# Binding the sheet edge of a gastropod UspA domain

An exposed β-strand offers backbone hydrogen bonds to almost any partner, so a binder must also match the side chains around it. On this UspA domain-containing protein from Gastropoda, that meant a hydrophobic strand flanked by helices and loops of mixed polarity. Every statement about binding here is a prediction from a modeled interface, and the structures too were computed rather than measured.

Target sequence: MPRTVIIAIDNTERAESAFDFYTQYVMIKDDKIVLVHVSEFTSLVQAPTLLTDPVMSVELIKEAEVMVKQLLDKYSDKFKELHLGGKVKQMAGNIGEAIIAASEEENAGLIVLGARGMNRIQRTFISSVSDYILQHSQVPVLICPAKRSKKKSLRN

Starting 64-residue minibinder: EIRVIIGVLNKKTGKKQTVTLDLPEEELSRFIKTALANADKLAEAPEKGTLFLKFQLKEEAEAQ

Predicted starting complex, target first:
């Protein structure tokens, strides 16, 4: 049976590096790829300025929608380039909880995450979001490197 | 080379048990696929846990 792979995405370079790491080293034939994006809108709504300025709130929501479209177009292009199929789950709320929920809804066999930034003291530490996912996941979790190593694409 | 941290998080205690090794990039795919194929076995002893693999570029790890 094909496995379902949850891959967390956002607009960061680390998320893009995680996707590329997955396709280069991890992917097997017939993987069912589910990209999960957790809306940053929840974080914006918690900002004090957003709560008190309705005009600014509307403009920030519009900017978030543009960013989401650009994100989805980027990954659509990657899928076309690599001749891959998959789907996108758009979710909201706490990032860790959303990724766990998506994993359960899709019956995932693997969760793939990008690395959080690390300082020189915490080189082996796992971020709080990754800790949450590890604590609640019923399946293995990969935490990919923050930077690409040697390859930018699979065109070679 | 890539630094690989292989770990199991014990869900009862929240503790992680890890092993760190450095692998050439050409060995990563085989290592990852083998670890995932044996994930249940790796995650069951001594108590049920969650297997995780964390990766760092060796150059990045040494510079920090």
């Amino acid at each position: 049976m094909p496995r379902t792979v949850i891959i967390a995405i956002d607009n960061t370079e680390r998320a893009e590096s995680a996707f590329d790491f997955y396709t280069q080293y991890v992917m097997i034939k017939d993987d069912k790829i589910v990209l999960v994006h957790v809306s940053e809108f929840t974080s914006l709504v918690q900002a004090p300025t957003l709560l008190t300025d309705p005009v600014m709130s509307v403009e920030l929501i519009k900017e978030a929608e543009v960013m989401v479209k650009q994100l989805l177009d980027k990954y659509s292009d990657k899928f076309k380039e690599l001749h891959l199929g998959g789907k996108v789950k758009q979710m909201a709320g706490n990032i860790g909880e959303a990724i766990i929920a998506a994993s359960e809804e899709e019956n995932a066999g693997l969760i793939v995450l990008g690395a959080r930034g690390m300082n020189r003291i915490q080189r082996t530490f796992i971020s709080s979001v990754s800790d949450y996912i590890l604590q609640h996941s019923q399946v293995p979790v990969l935490i990919c490197p923050a930077k690409r190593s040697k390859k930018k694409s699979l065109r070679n | 080379e890539i630094r690989v941290i292989i770990g199991v998080l014990n869900k009862k205690t929240g503790k992680k048990q890890t092993v760190t090794l450095d692998l050439p990039e050409e060995e990563l795919s085989r290592f990852i696929k083998t670890a995932l194929a044996n994930a249940d076995k790796l995650a069951e002893a001594p108590e049920k846990g969650t297997l995780f693999l964390k990766f760092q570029l060796k150059e990045e790890a040494e510079a920090q």

The binder's third strand paired with target V141 and I143, while its first helix lay against target F21, Y25 and V26. Each design added mutations to the incumbent, the best binder so far, and was compared with it.

## 1. I to M at position 2

Relative to the starting binder, I to M at position 2 made the predicted interaction stronger. The isoleucine, in the first strand, had made no lasting contact with the target, whereas methionine reached target P145. Its longer, flexible chain probably extended the nonpolar interface. This design became the incumbent.

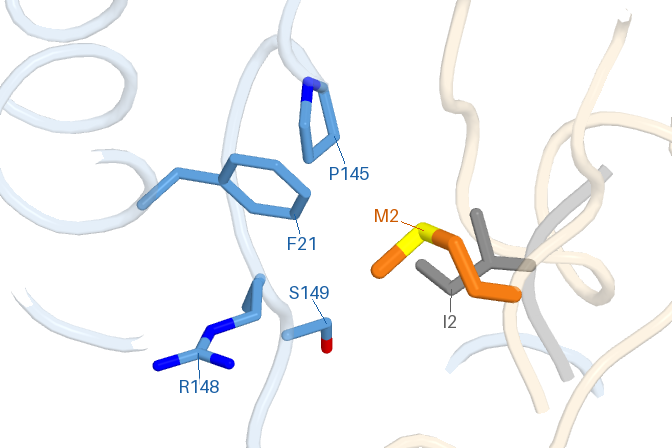
I to M at position 2 near target F21, P145, R148 and S149, with the old side chain gray, the new one orange and target residues blue. In every panel, a dashed line is a polar contact in that particular model; the text follows the consensus of the predictions, so the two can differ.

## 2. K to H at position 33 and E to L at position 59

Following K to H at position 33 and E to L at position 59, predicted binding was enhanced. In the first helix, histidine kept lysine's contact with target I28 and added a hydrogen bond to the target V26 backbone. Position 59, in the second helix, engaged the target with neither side chain. Binder K11, E25 and P46 also gained contacts with target Q135, Y25 and Q138, respectively. The new hydrogen bond was a plausible contributor, but neither mutation was tested alone. Both were carried forward.

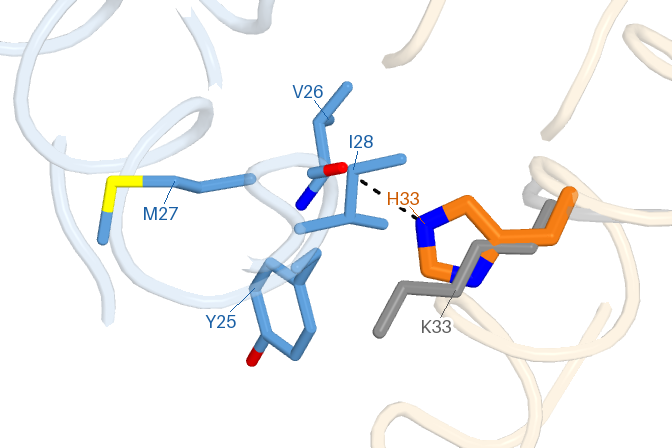
K to H at position 33, beside target Y25, V26, M27 and I28.

## 3. F to Y at position 52

The predicted effect of F to Y at position 52 was essentially null. This third-strand phenylalanine had rested against target I126, L134 and V141. Tyrosine kept the last two, while binder K54 lost its hydrogen bond to the target F125 backbone. The retained aromatic ring apparently covered enough of this hydrophobic patch. The incumbent stood.

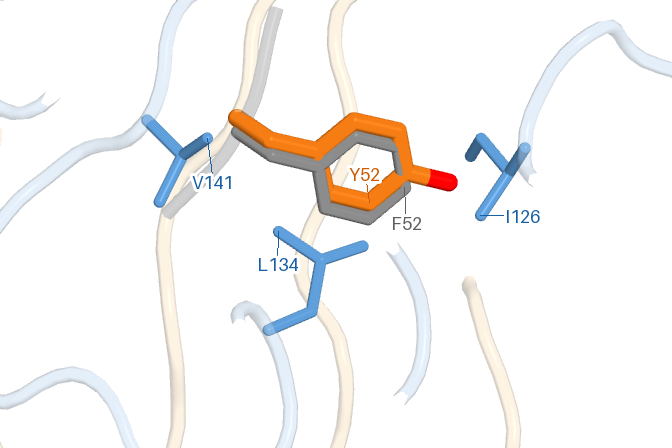
F to Y at position 52, with target I126, L134 and V141.

## 4. L to F at position 51 and L to D at position 57

L to F at position 51 with L to D at position 57 produced looser predicted binding than the incumbent. Phenylalanine preserved the backbone pairing with target V141 but lost leucine's contact with P140. Farther along the third strand, aspartate gave up target K147 and only grazed P145. Either loss could have mattered, and both mutations were dropped.

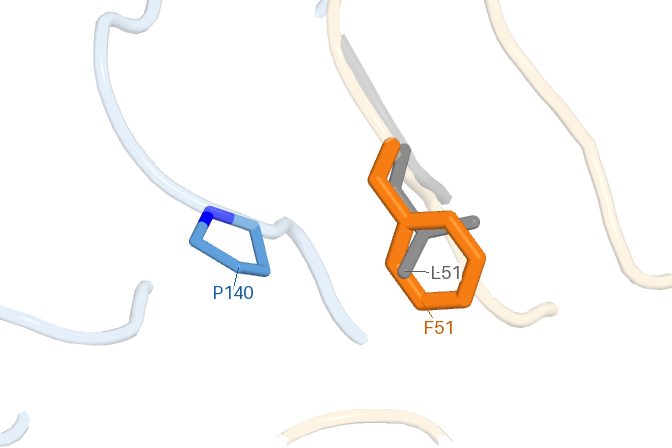
L to F at position 51, next to target P140.

## 5. K to Y at position 54

With K to Y at position 54, modeled binding appeared diminished. The third-strand lysine had touched target I143 and hydrogen-bonded to the F125 backbone. Tyrosine kept I143 and reached A115 without that bond, while binder P46, T50 and F52 each lost a contact. The large, rigid side chain may have unsettled its neighbors. It was not kept.

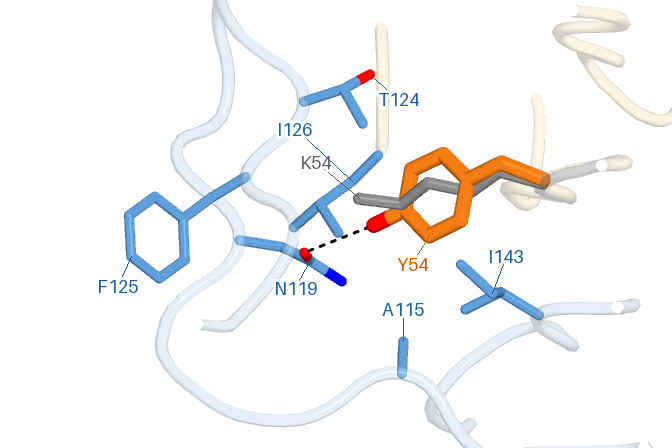
K to Y at position 54, among target A115, T124, F125, I126 and I143.

## 6. L to K at position 36 and T to E at position 50

L to K at position 36 plus T to E at position 50, against the incumbent, was predicted to be far weaker. No reliable placement of the binder emerged, so the new contacts were unknown. The first-helix leucine had covered target L110 and P140, and the third-strand threonine had hydrogen-bonded to the backbone of target L134 and S137. Charged groups are costly to bury and plausibly suited neither spot, though their effects could not be separated. Both were discarded.

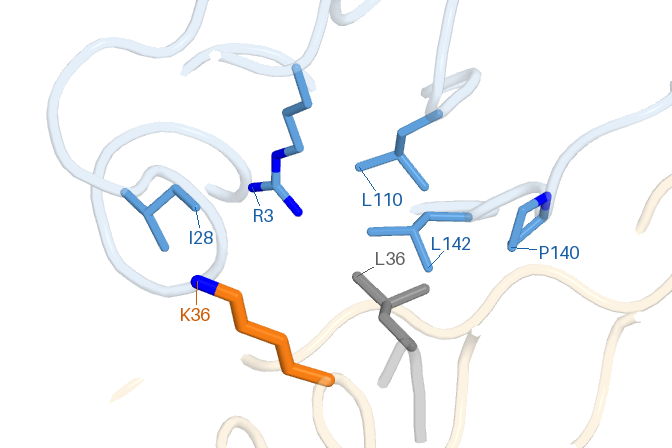
L to K at position 36, with the variant overlaid on the incumbent's pose near target R3, I28, L110, P140 and L142.

## 7. K to M at position 54 and E to K at position 60

Relative to the incumbent, K to M at position 54 with E to K at position 60 left the predicted interaction about as strong. Methionine lost the hydrogen bond to target F125 but lay against T124, I126 and I143, so nonpolar contact may have compensated. Position 60, in the second helix, stayed out of the interface with either charge. Neither mutation was adopted.

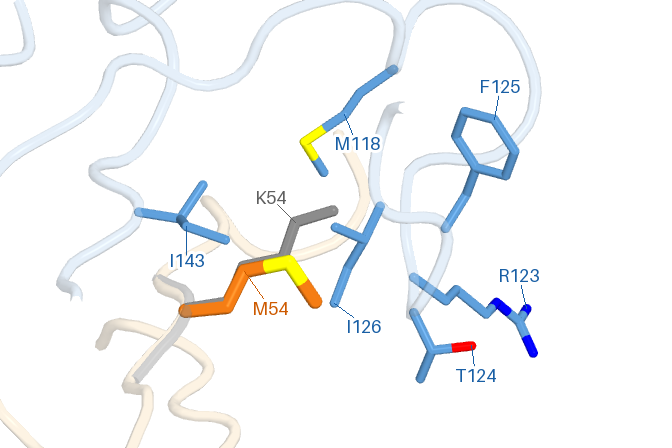
K to M at position 54, near target T124, F125, I126 and I143.

## 8. F to K at position 52

Following F to K at position 52, predicted binding was reduced. The binder adopted a different pose, in which lysine made no persistent target contact. Unlike tyrosine, a charged chain was probably a poor cover for target I126, L134 and V141. Phenylalanine stayed.

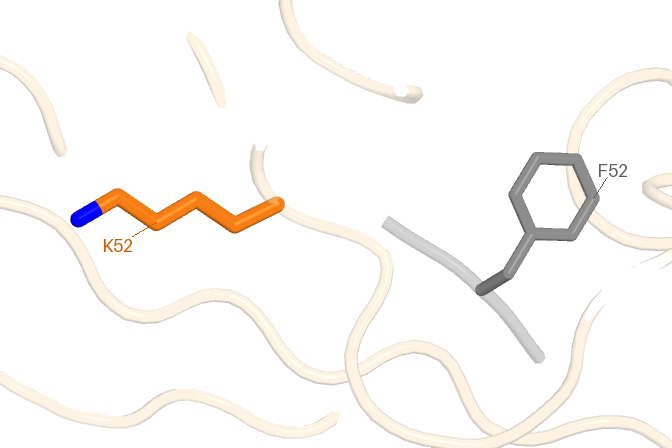
F to K at position 52, with the incumbent overlaid on the new pose and no target residue close enough to draw.

## 9. L to I at position 28 and L to F at position 36

The computed effect of L to I at position 28 with L to F at position 36 was roughly neutral. Both first-helix positions kept their target partners: F21 and Y25 for position 28, and L110 and P140 for position 36. Binder M2 and F55 each gained a contact, while L51 and L53 each lost one. This face seemed to tolerate reshaping that kept it hydrophobic. The incumbent remained.

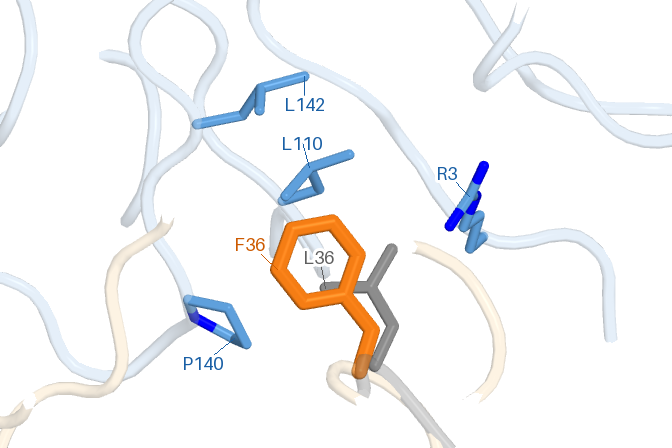
L to F at position 36, facing target R3, L110, P140 and L142.

## 10. P to Q at position 46 and F to L at position 55

P to Q at position 46 with F to L at position 55 produced much looser predicted binding. In the loop, glutamine lost proline's contact with target Q138. In the third strand, leucine kept target F21 and the backbone pairing with I143 but traded P145 for L142. Binder T50 also lost its bond to the target L134 backbone. A floppier loop, the missing aromatic ring or both could have been responsible. The pair was rejected.

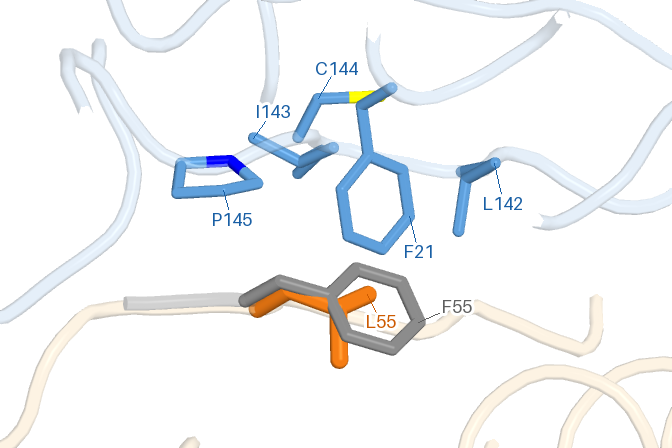
F to L at position 55, with target F21, L142, I143, C144 and P145.

## 11. L to D at position 57

With L to D at position 57 alone, modeled binding appeared diminished. As in design 4, contact with target K147 gave way to a glancing approach to P145, and no salt bridge formed despite the basic residues nearby. Leucine had probably been using the hydrocarbon stem of K147, which a short carboxylate covers poorly. This mutation could therefore have accounted for the earlier decline, and leucine was retained.

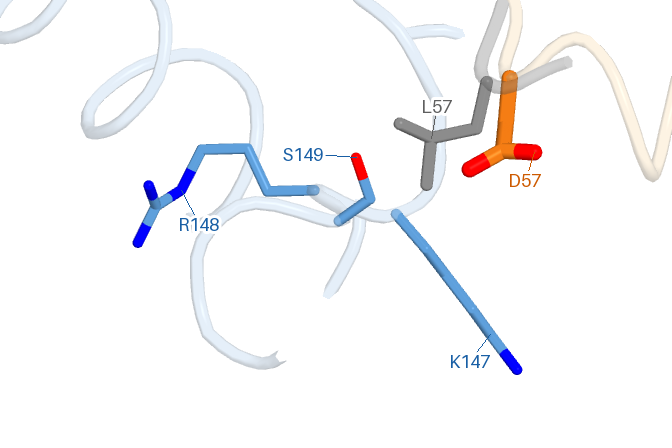
L to D at position 57, near target K147, R148 and S149.

## 12. T to N at position 50

T to N at position 50, against the incumbent, was predicted to be far weaker. Threonine had touched target L134 and hydrogen-bonded to the backbone of L134 and S137. Asparagine kept S137 but switched from L134 to V139, and binder K11 lost its hold on target Q135. Polarity alone seemed insufficient: threonine's short reach probably matched this stretch of backbone better. The incumbent stood.

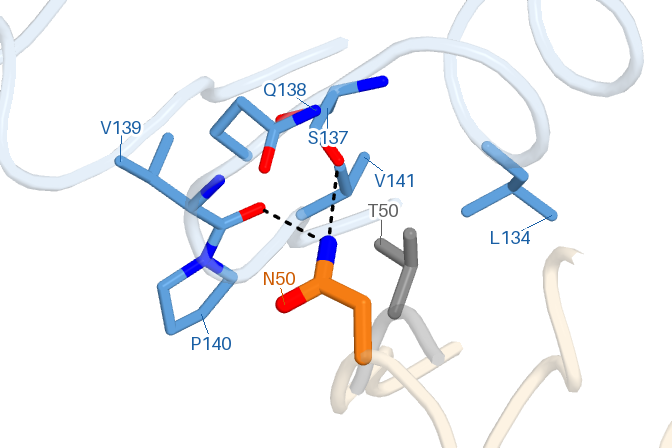
T to N at position 50, beside target L134, S137, Q138 and V139.

## 13. K to H at position 54

Relative to the incumbent, K to H at position 54 made the predicted interaction neither clearly stronger nor weaker. Histidine touched target T124 and I143 without bonding to F125. That bond thus looked dispensable, and tyrosine's earlier cost more likely reflected its greater bulk. Histidine was not adopted.

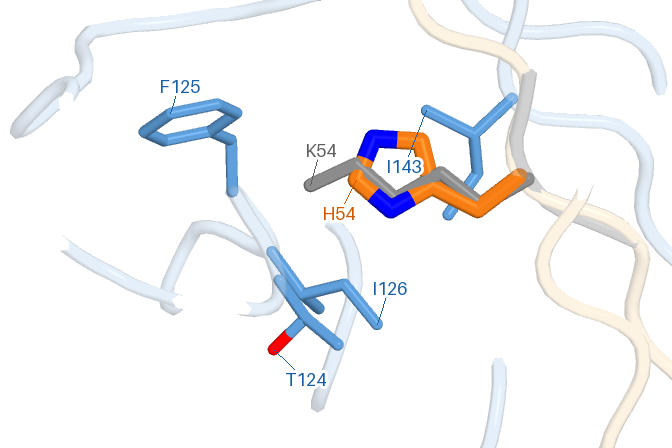
K to H at position 54, with target T124, F125, I126 and I143.

## 14. K to L at position 54 and Q to E at position 56

Following K to L at position 54 and Q to E at position 56, predicted binding was reduced. Leucine replaced the hydrogen bond with nonpolar contact across target F125, I126 and I143. Farther along the strand, glutamine had only brushed target T124 and P145, and glutamate brushed just P145. Binder K11, E25 and P46 lost contacts, but the local changes offered no clear explanation. Neither mutation was kept.

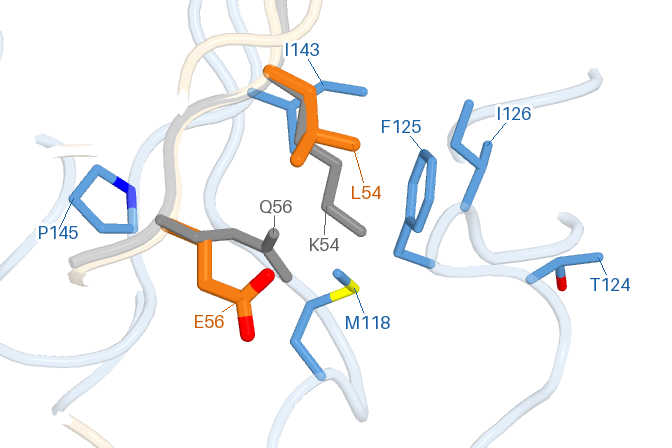
K to L at position 54 and Q to E at position 56, near target T124, F125, I126, I143 and P145.

## 15. K to L at position 54

The predicted effect of K to L at position 54 alone was about null. Leucine sat against target I126 and I143, apparently an adequate exchange for lysine's contacts. This pointed to the glutamate at position 56, alone or in combination, as the liability in design 14. The incumbent was unchanged.

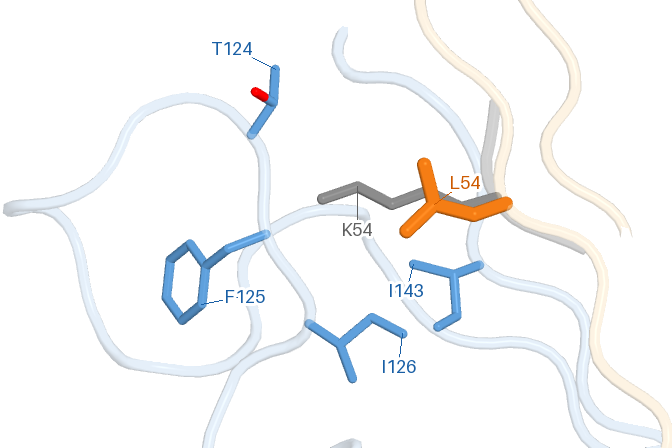
K to L at position 54, beside target T124, F125, I126 and I143.

## 16. L to W at position 51 and F to Y at position 55

L to W at position 51 with F to Y at position 55 produced far looser predicted binding. The original residues had paired with the backbone of target V141 and I143 and covered P140, F21 and P145. The binder now took another pose, with neither replacement engaging the target. Extra bulk may have obstructed strand pairing, though neither mutation was isolated. Both were dropped.

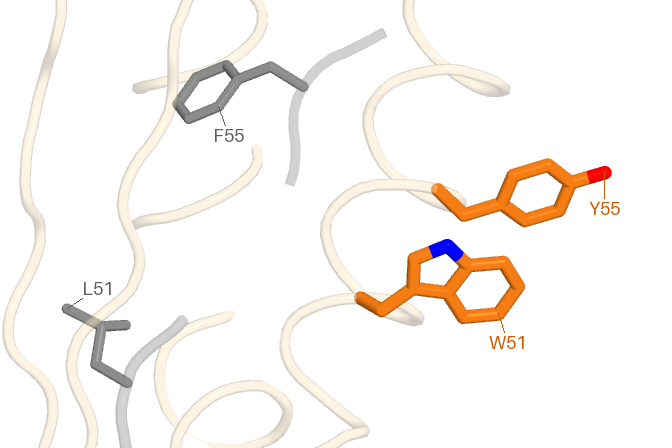
L to W at position 51 and F to Y at position 55, with the incumbent overlaid on the new pose and no target residue near enough to draw.

## 17. I to H at position 32

With I to H at position 32, modeled binding appeared greatly diminished. The first-helix isoleucine had contacted target F21 and V26. Histidine kept V26 and hydrogen-bonded to its backbone but lost F21, while binder E25 and S29 lost contacts with target Y25. The new bond probably could not repay the cost of placing a polar ring in this hydrophobic patch. Isoleucine stayed.

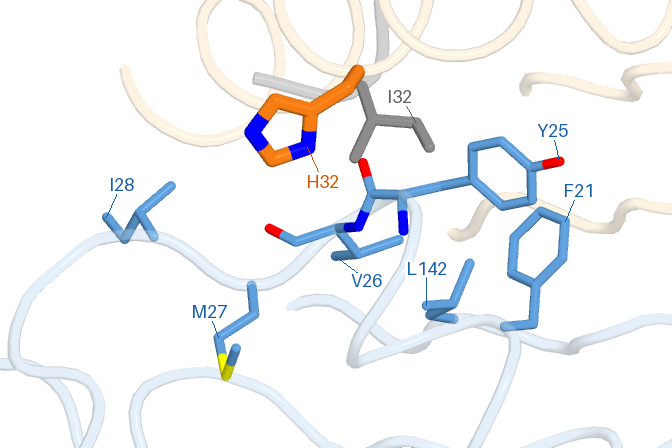
I to H at position 32, among target F21, Y25, V26, I28 and L142.

## 18. S to Q at position 29 and K to R at position 54

S to Q at position 29 plus K to R at position 54, against the incumbent, was predicted to be about equivalent. In the first helix, glutamine still touched target Y25 but lacked serine's bond to its backbone. Arginine kept target I143 and bonded to the backbone of T124 instead of F125. Both positions seemed accommodating, although opposing effects could have canceled. Neither mutation was carried forward.

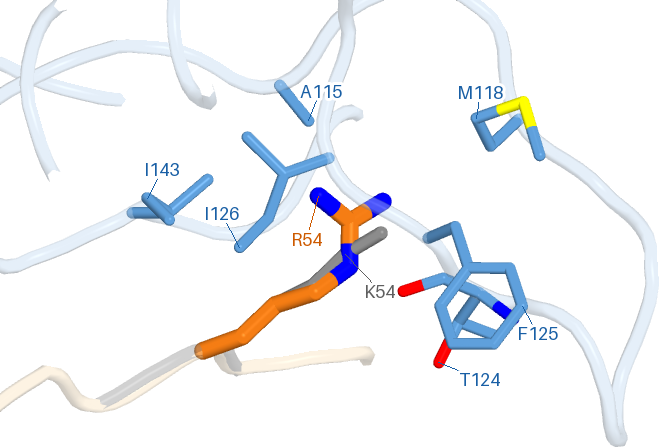
K to R at position 54, near target T124, F125, I126 and I143.

## 19. H to I at position 33 and T to V at position 50

Relative to the incumbent, H to I at position 33 with T to V at position 50 made the predicted interaction weaker. Isoleucine kept target I28 but lost the bond to the V26 backbone. Valine, shaped like threonine without the hydroxyl, lost the bonds to target L134 and S137 and only skimmed the surface. Either loss could have contributed, and both mutations were rejected.

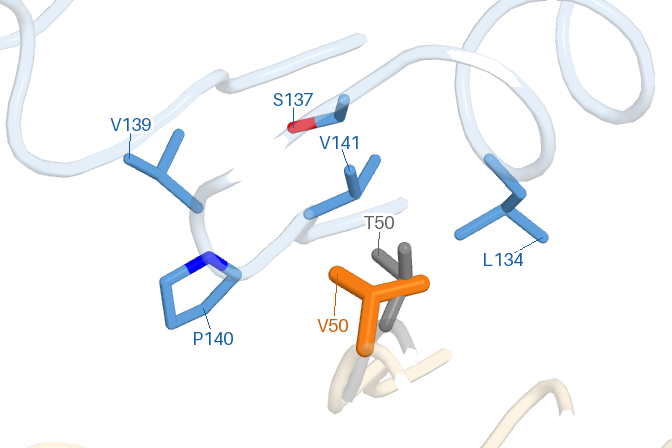
T to V at position 50, with target L134, S137, V139, P140 and V141.

## The best design and what the predictions favored

Design 2 was the best overall, combining I to M at position 2, K to H at position 33 and E to L at position 59. Its predicted binding was far better than the starting binder's, and its interface was modeled with confidence.

Final sequence: EMRVIIGVLNKKTGKKQTVTLDLPEEELSRFIHTALANADKLAEAPEKGTLFLKFQLKLEAEAQ

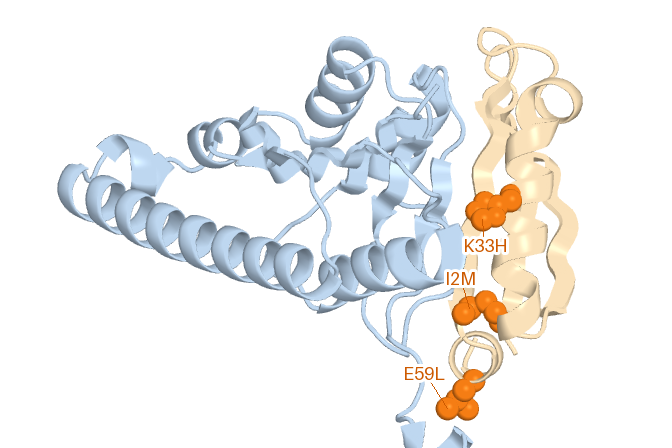
The final complex, with the target pale blue, the binder pale orange and side chains that differ from the start as orange spheres.

The predictions favored a binder strand paired with target V141 and I143, surrounded by hydrophobic side chains: an aromatic at binder position 52 over L134 and V141, isoleucine at 32 against F21 and V26, leucine at 57 along K147, and methionine at 2 reaching P145. Nonpolar residues at binder positions 28 and 36, and keeping P46, L51 and F55, were supported only by paired mutations.

The clearest polar preference was threonine at binder position 50, bonded to the backbone of target L134 and S137. Histidine at 33 may also have helped, and binder K11 and K16 held target Q135 and D131, though neither was varied. Position 54 accepted varied side chains without a predicted gain. The predictions argued against tyrosine there, histidine at 32, asparagine at 50, lysine at 52, aspartate at 57 and probably glutamate at 56, as well as enlarging 51 and 55 together.